# Designing a minibinder for ribose 5-phosphate isomerase B

The target is ribose 5-phosphate isomerase B from Bacteria candidate phyla.

Target sequence: MLYLGADHRGFALKESLKRYLAKQGVAFEDLGAASLVPGDDYVDYGLAVAKAVANDPEAHKGVLICGSGIGMSIVANKIKGARAALVTELRQAVAARTDDDSNVLVLEADATTPDRGIEIAEKWLNTSFSGAESHQRRLDKIKELEEGSFC

Starting binder: MSEKAQLYDDFMRERIAMLLARADTPETRALAREYEAAAPRLSARELYEAYNDRLIELMRKYQ

Predicted starting complex, target first:
């Protein structure tokens, strides 16, 4: 399942992406904001999407959008099983999938034109994880970190 | 209107609406009026280029 989330600054880009995905026949669930909510907090949507993805991190994906993308990246990466990548260029979209098996894409609304945002998301969604031994080994270390206590 | 022009126009209008809902002030109303006044004379891409930076500045001010 593909989950979408954006605060007020990312709302328009999320709506542009939703219209594109619907036109392409791609199923998604919008976890908010679904309508104009002035002054909302990105943390709420970041948490909702990241938890939904983490519920089945090999089958679920998410797209999170805020002004700079930085806050959404921070929030999503606090959730065990979510691997969020802030992507501003197509090459990063490919690498985030092939190398790191990212399951959450983060977009920066302030600097991303709607056609560029759609292009990045399309590339990210359509790129597979490599399965290479070195890539999987690094993912296994991240999983160990998430399961271990550092308190 | 082309598919790309519609994409840009929808994008800008949705963000202007969000700004006005967040902060209905003389400066946010001025942006909205100027965008509407320019729309018959400019392409969707030209409108984006003319107003995007000011829109972002106001959105940051009233976030």
């Amino acid at each position: 399942m593909l989950y979408l989330g954006a605060d007020h600054r990312g709302f328009a880009l999320k709506e542009s992406l939703k219209r594109y995905l619907a036109k392409q026949g791609v199923a998604f669930e919008d976890l908010g904001a679904a309508s104009l909510v002035p002054g909302d907090d990105y943390v709420d949507y970041g948490l909702a999407v990241a938890k939904a993805v983490a519920n089945d991190p090999e089958a679920h994906k998410g797209v999170l959008i805020c002004g700079s993308g930085i806050g959404m990246s921070i929030v999503a990466n606090k959730i065990k099983g979510a691997r969020a990548a802030l992507v501003t260029e197509l090459r990063q979209a490919v690498a985030a999938r092939t190398d790191d098996d990212s399951n959450v894409l983060v977009l920066e609304a302030d600097a991303t034109t709607p056609d560029r945002g759609i292009e990045i998301a399309e590339k990210w969604l359509n790129t597979s994880f490599s399965g290479a031994e070195s890539h999987q080994r690094r993912l296994d270390k991240i999983k160990e970190l998430e399961e271990g206590s550092f308190c | 209107m082309s598919e790309k022009a519609q994409l840009y126009d929808d994008f800008m209008r949705e963000r202007i609406a969000m700004l006005l809902a967040r902060a209905d002030t003389p400066e946010t109303r001025a942006l909205a009026r100027e965008y509407e006044a320019a729309a018959p004379r400019l392409s969707a891409r030209e409108l984006y280029e003319a107003y995007n930076d000011r829109l972002i500045e106001l959105m940051r001010k009233y976030q």

All structures and effects on binding described here are computed predictions, not laboratory measurements.

## Trial 1

Q: What happens with arginine in place of Leu7 and tryptophan in place of Phe11, both in the binder's first helix?

A: The predicted effect is negative, so the starting design remains the running best. Originally, Leu7 rests against target Pro114, Asp115 and Ile118, and binder Phe11 against target Ala12, Leu13 and Pro114. This largely nonpolar patch may resist added charge or bulk, but the variant cannot be placed reliably.

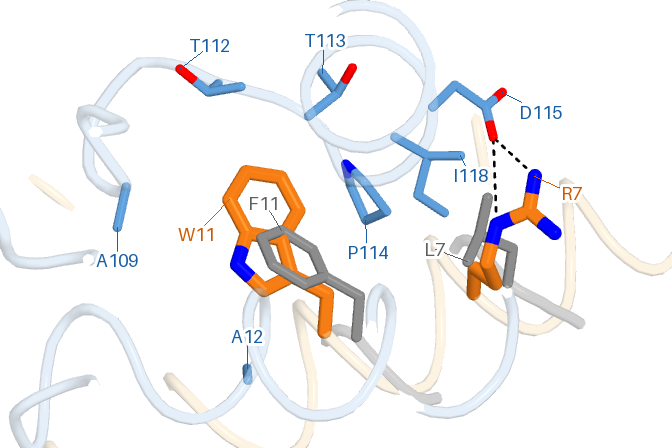
Arginine in place of binder Leu7 and tryptophan in place of binder Phe11 (old side chains gray, new orange), near target Ala12, Pro114 and Asp115 (blue). The close-ups each come from a single predicted structure, whose polar contacts are dashed; the text counts only contacts that most of the models share.

## Trial 2

Q: What about histidine in place of Lys4 in the binder's first helix, with lysine in place of Ile56 in its third?

A: This pair has a negative predicted effect and is dropped. Lys4 forms a salt bridge with target Asp115, which mostly neutral histidine would probably weaken, while Ile56 touches target Asp110. The variant's position is too uncertain to show what replaces these contacts.

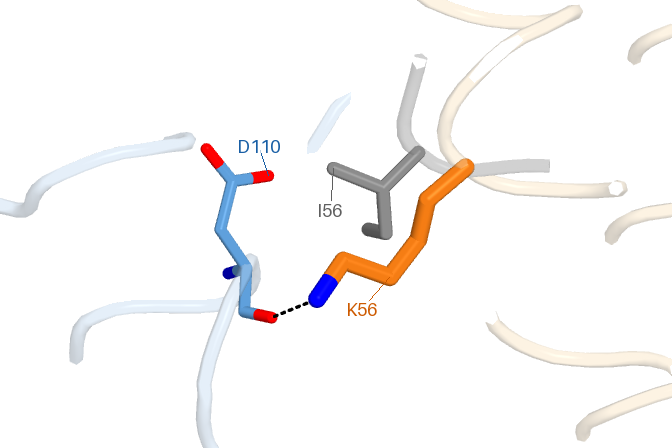
Lysine in place of binder Ile56, beside target Asp110.

## Trial 3

Q: How does the binder fare with leucine in place of Glu14, in its first helix?

A: The predicted effect is strongly positive, making this the running best. Glutamate's salt bridge to target Arg19 gives way to leucine packing against target Phe11, Ala12 and Glu15. Binder Leu7 also gains target Ser16, and binder Met18 and Ala21 reach target Pro38. Burying nonpolar surface here seems worth more than the charge pair.

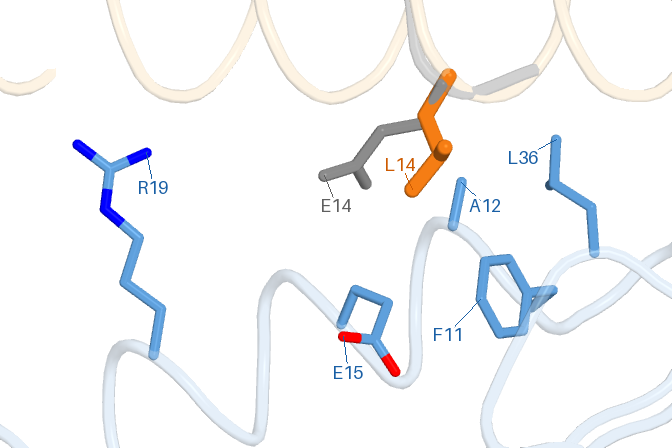
Leucine in place of binder Glu14, with target Phe11, Ala12, Glu15 and Arg19.

## Trial 4

Q: What follows from glutamine in place of Arg15 and proline in place of Ala21 in the binder's first helix?

A: The pair is rejected, with a strongly negative predicted effect. Glutamine keeps arginine's contact with target Ala12, but binder positions 18 and 21 both lose target Pro38. Other packing slips too, although binder Tyr8 gains a hydrogen bond to target Thr113. Proline lacks a backbone amide hydrogen and may distort the helix.

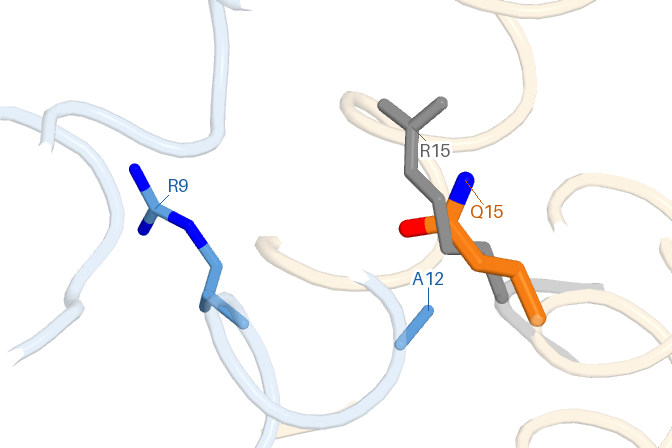
Glutamine in place of binder Arg15, near target Arg9 and Ala12.

## Trial 5

Q: And glutamine in place of binder Arg15 together with valine in place of Leu55, in the third helix?

A: Here the predicted effect is positive, and both substitutions join the running best. Position 15 still touches target Ala12, and neither side chain at 55 makes lasting contact, so the contacts do not explain the gain. The result does suggest that proline caused the previous loss.

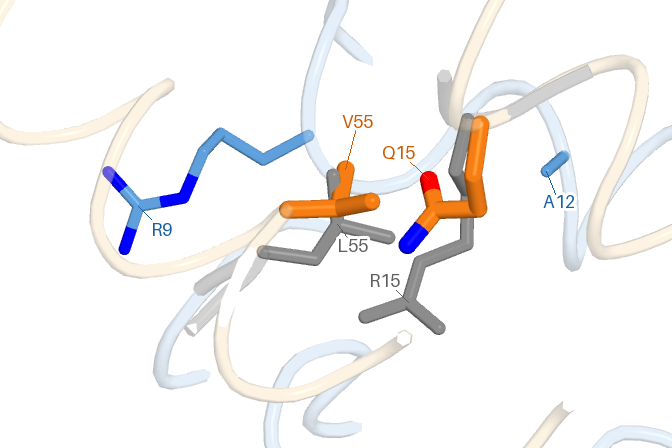
Glutamine in place of binder Arg15 and valine in place of binder Leu55, with target Arg9 and Ala12.

## Trial 6

Q: What does tyrosine do in place of both Phe11 and Met18 in the binder's first helix?

A: The predicted effect is strongly negative, and neither is kept. Tyr11 retains phenylalanine's partners but brings a polar hydroxyl among them. Met18 lies against target His8, Phe11, Leu36 and Pro38, whereas Tyr18 holds only His8 and Leu36. Binder Leu7 and Ala21 each lose a contact too, suggesting a poorly seated helix.

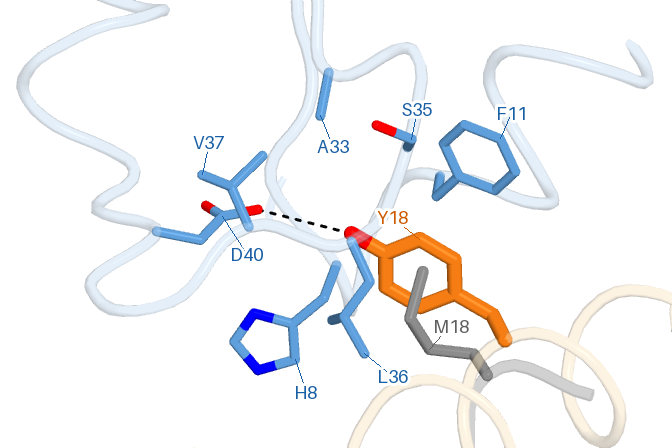
Tyrosine in place of binder Met18, near target His8, Phe11 and Leu36.

## Trial 7

Q: What if the binder's first helix has tryptophan in place of Phe11 and arginine in place of Ala17?

A: A large negative effect is predicted, and the running best stands. Ala17 only grazes target Leu36, while binder Phe11 nestles against target Ala12, Leu13 and Pro114. Both designs with tryptophan here lack a dependable binding pose, hinting that the ring is too large, though neither tests it alone.

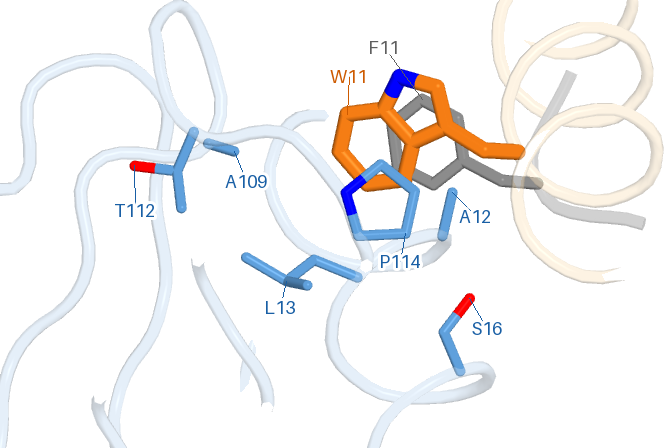
Tryptophan in place of binder Phe11, near target Ala12, Leu13 and Pro114.

## Trial 8

Q: How does the binder respond to glutamate in place of Asp10, in the first helix, and valine in place of Ile56?

A: The predicted effect is neutral, and neither is adopted. Glutamate preserves the salt bridge to target Arg19, though not aspartate's packing there, and valine still touches target Asp110. Each substitution conserves its side chain's chemistry, which probably explains the similar result.

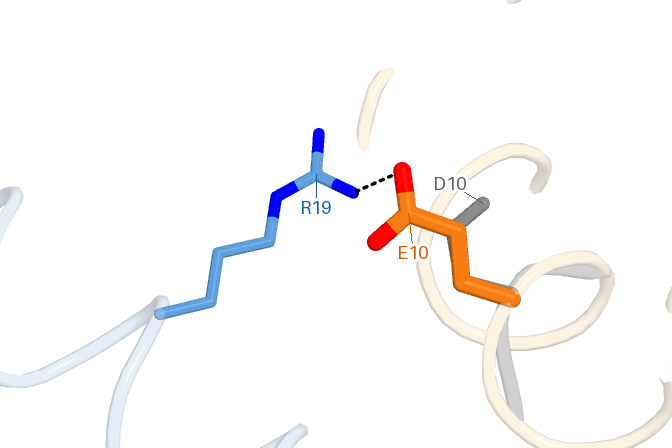
Glutamate in place of binder Asp10, beside target Arg19.

## Trial 9

Q: What comes of glutamate in place of binder Met18 and arginine in place of binder Ile56?

A: Their predicted effect is strongly negative, so both are discarded. Glu18 gains a hydrogen bond to the backbone of target Ala12 but loses target His8 and Pro38. Arg56 forms a salt bridge with target Asp110 and a hydrogen bond to the backbone of target Arg9, yet sits near that residue's like charge. Binder Leu7, Ala21 and Met59 also shed contacts. The new polar bonds apparently cannot offset these costs.

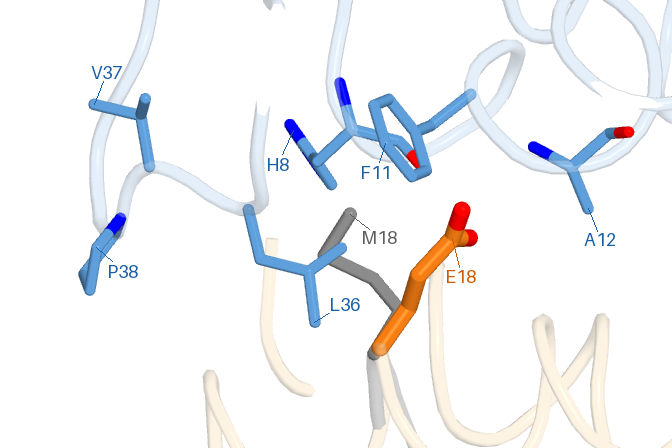
Glutamate in place of binder Met18, with target His8, Ala12 and Pro38.

## Trial 10

Q: What happens with tyrosine in place of Arg22 in the binder's first helix and phenylalanine in place of Met59 in its third?

A: With a positive predicted effect, this becomes the running best. Arg22 touches only target Pro38, whereas tyrosine adds His8 and Gly39. Phenylalanine keeps methionine's contact with target Arg9 and also reaches His8. The broad rings plausibly cover this surface better, though their contributions cannot be separated.

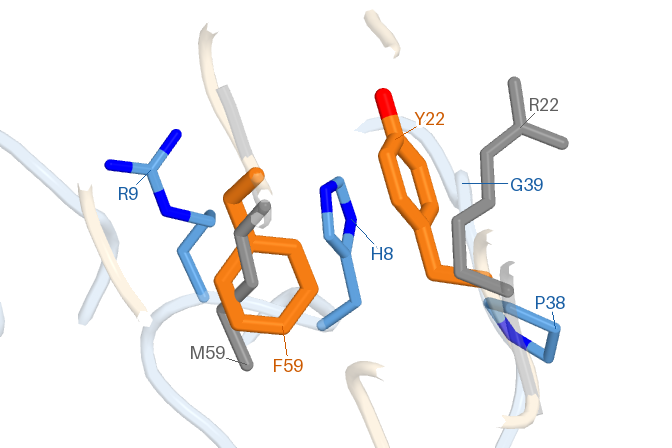
Tyrosine in place of binder Arg22 and phenylalanine in place of binder Met59, with target His8, Arg9, Pro38 and Gly39.

## Trial 11

Q: What does lysine in place of binder Leu7 do?

A: Its predicted effect is strongly negative, so leucine stays. Lysine still touches target Pro114 and Ile118 and forms a salt bridge with Asp115, but loses packing against Ser16 and Asp115. Carrying a charge into this partly nonpolar site probably costs more than the bridge returns.

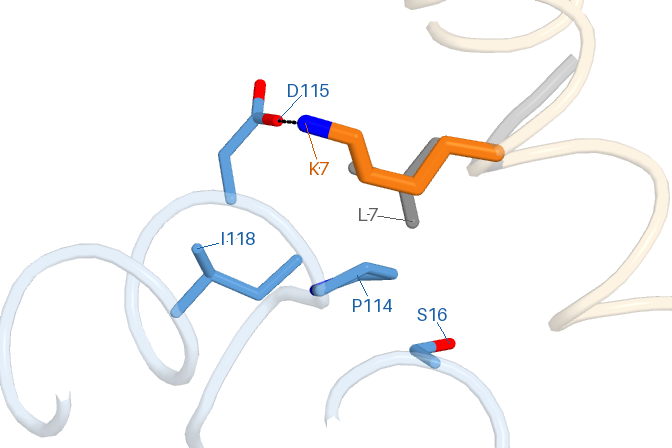
Lysine in place of binder Leu7, among target Ser16, Pro114, Asp115 and Ile118.

## Trial 12

Q: How does tyrosine in place of both binder Phe11 and Met18 fare on the updated running best?

A: Again the predicted effect is strongly negative, and the pair is dropped. Position 11 keeps its partners, and Tyr18 now holds target Phe11 but still misses Pro38. Binder Leu7, Ala21 and Tyr22 lose target Ser16, Pro38 and Gly39, respectively, suggesting a disturbance along the helix.

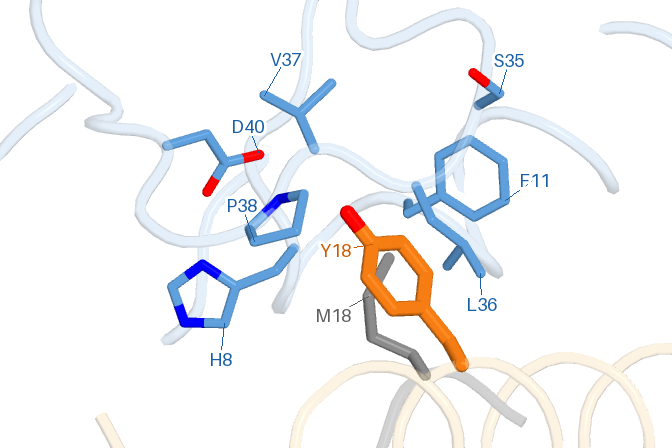
Tyrosine in place of binder Met18, with target His8, Phe11, Leu36 and Pro38.

## Trial 13

Q: What about methionine in place of binder Leu7, with aspartate in place of Arg60 in the third helix?

A: Predicted binding is essentially unchanged, and the running best stands. Methionine keeps target Pro114 and Asp115 but loses Ser16 and Ile118. Arg60 pairs with target Asp110 while lying near the like charge of target Arg9; aspartate pairs with Arg9 instead. A loss and a gain may cancel, or both may matter little.

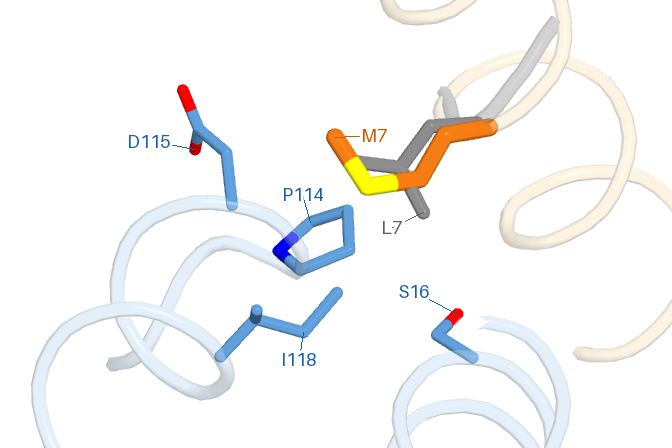
Methionine in place of binder Leu7, among target Ser16, Pro114, Asp115 and Ile118.

## Trial 14

Q: What results from histidine in place of binder Phe59?

A: The predicted effect is large and negative, so phenylalanine is retained. It lies against target His8 and Arg9, whereas histidine only brushes Arg9. A smaller, more polar ring seems unable to supply the packing this position needs.

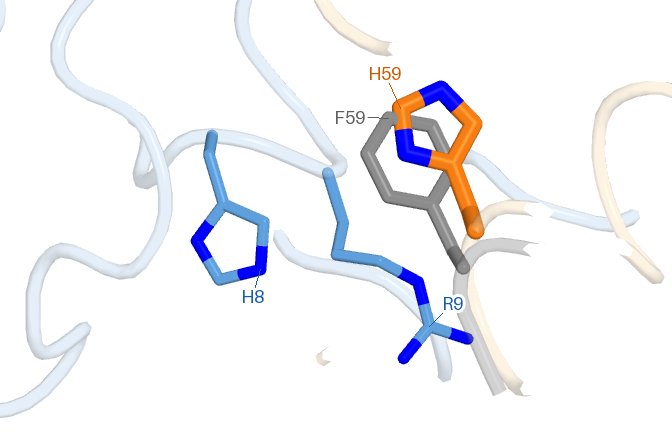
Histidine in place of binder Phe59, beside target His8 and Arg9.

## Trial 15

Q: How do glutamine in place of Glu3, early in the first helix, and phenylalanine in place of Arg60 affect the binder?

A: Together they have a neutral predicted effect and are not carried forward. The salt bridges to target Lys23 and Asp110 disappear, while phenylalanine leans on target Arg9 without arginine's repulsion. Either these bridges contribute little or the change beside Arg9 compensates.

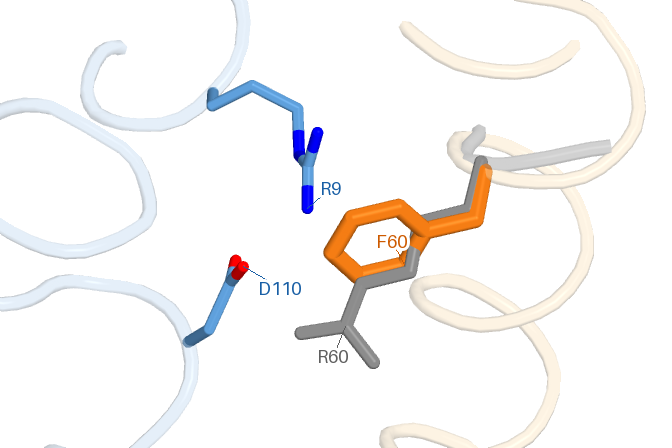
Phenylalanine in place of binder Arg60, near target Arg9 and Asp110.

## Trial 16

Q: What if the binder has isoleucine in place of Met18?

A: The predicted effect is negative, and methionine stays. Isoleucine keeps target His8, Phe11 and Leu36, but both it and binder Ala21 lose target Pro38. Being nonpolar appears insufficient here, and methionine's reach and flexibility probably matter too.

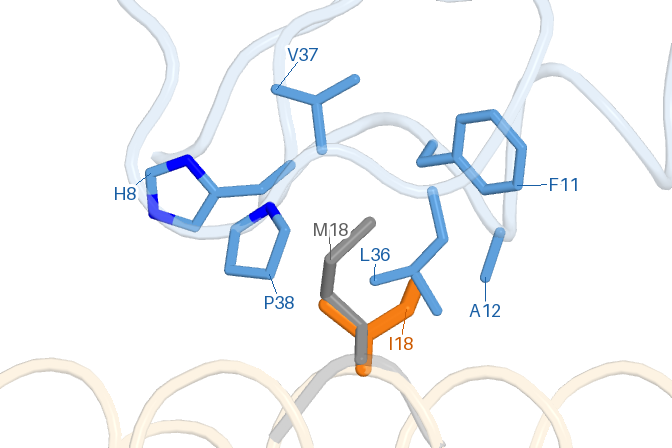
Isoleucine in place of binder Met18, with target His8, Phe11, Leu36 and Pro38.

## Trial 17

Q: What follows from tyrosine in place of binder Glu3 and glutamate in place of binder Met18?

A: A strongly negative predicted effect rules the pair out. Tyrosine trades the salt bridge to target Lys23 for glancing contacts. Glu18 loses target Phe11 and Pro38, and binder Ala21 also parts from Pro38. Charge at 18 is the likelier culprit, though it is not tested alone.

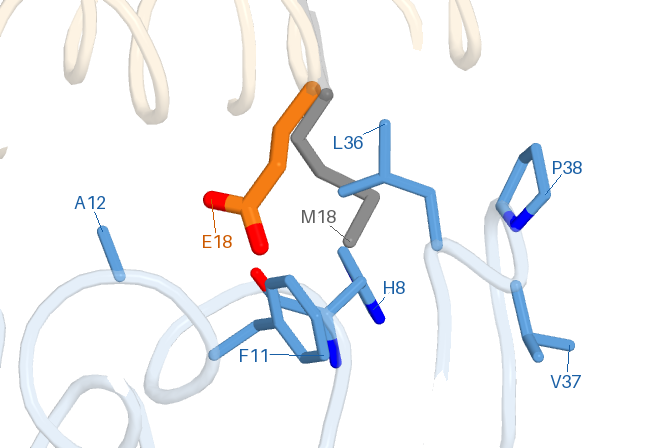
Glutamate in place of binder Met18, near target His8, Phe11, Leu36 and Pro38.

## Trial 18

Q: What happens with phenylalanine in place of Tyr8 and tyrosine in place of Ala21 in the binder's first helix?

A: The predicted effect is negative, leaving the running best unchanged. Phenylalanine still covers target Thr113, Pro114 and Asp115 but lacks the hydroxyl for a hydrogen bond to Asp115. Tyr21 keeps target Pro38 and adds Leu36, yet binder Met18 loses Pro38 and binder Leu7 loses target Ser16. The missing bond or crowding at 21 could be responsible.

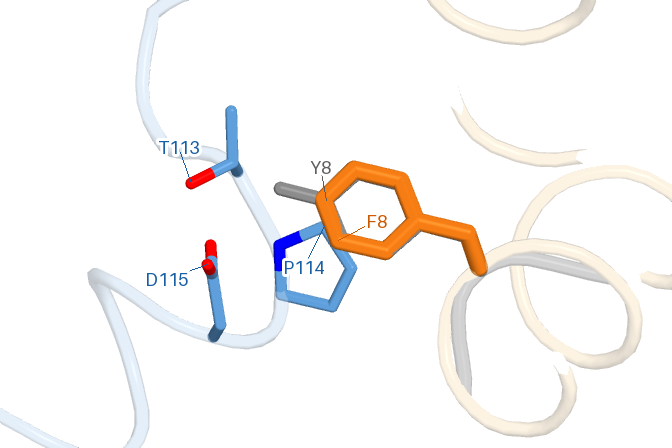
Phenylalanine in place of binder Tyr8, with target Thr113, Pro114 and Asp115.

## What the predictions favor

The overall best design comes from trial 10 and is predicted to bind far better than the start. It carries the substitutions to Leu14, Gln15, Tyr22, Val55 and Phe59.

Final binder: MSEKAQLYDDFMRLQIAMLLAYADTPETRALAREYEAAAPRLSARELYEAYNDRVIELFRKYQ

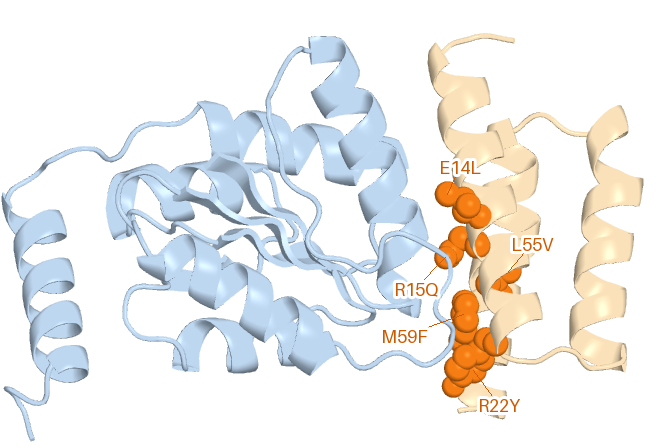
The final complex, with the target pale blue, the binder pale orange and side chains that differ from the start as orange spheres.

The predictions favor a nonpolar face on the binder's first helix. Leucine at 7 and phenylalanine at 11 meet the patch around target Pro114, leucine at 14 covers target Phe11 and Ala12, and flexible methionine at 18 spans target His8 to the loop at Leu36 and Pro38. Tyrosine at 22 and phenylalanine at 59 are favored as a pair around target His8.

Polar contacts accompany this face: binder Lys4 and Tyr8 engage target Asp115, and either acidic residue at 10 pairs with target Arg19. Binder positions 3 and 60 look more tolerant, although the evidence comes from paired substitutions.

In the binder, the predictions disfavor lysine at 7, isoleucine at 18 and histidine at 59. Paired trials also caution against larger rings at 11, glutamate or tyrosine at 18, and proline or bulk at 21. Along the first helix, they favor close nonpolar packing over a salt bridge made at its expense.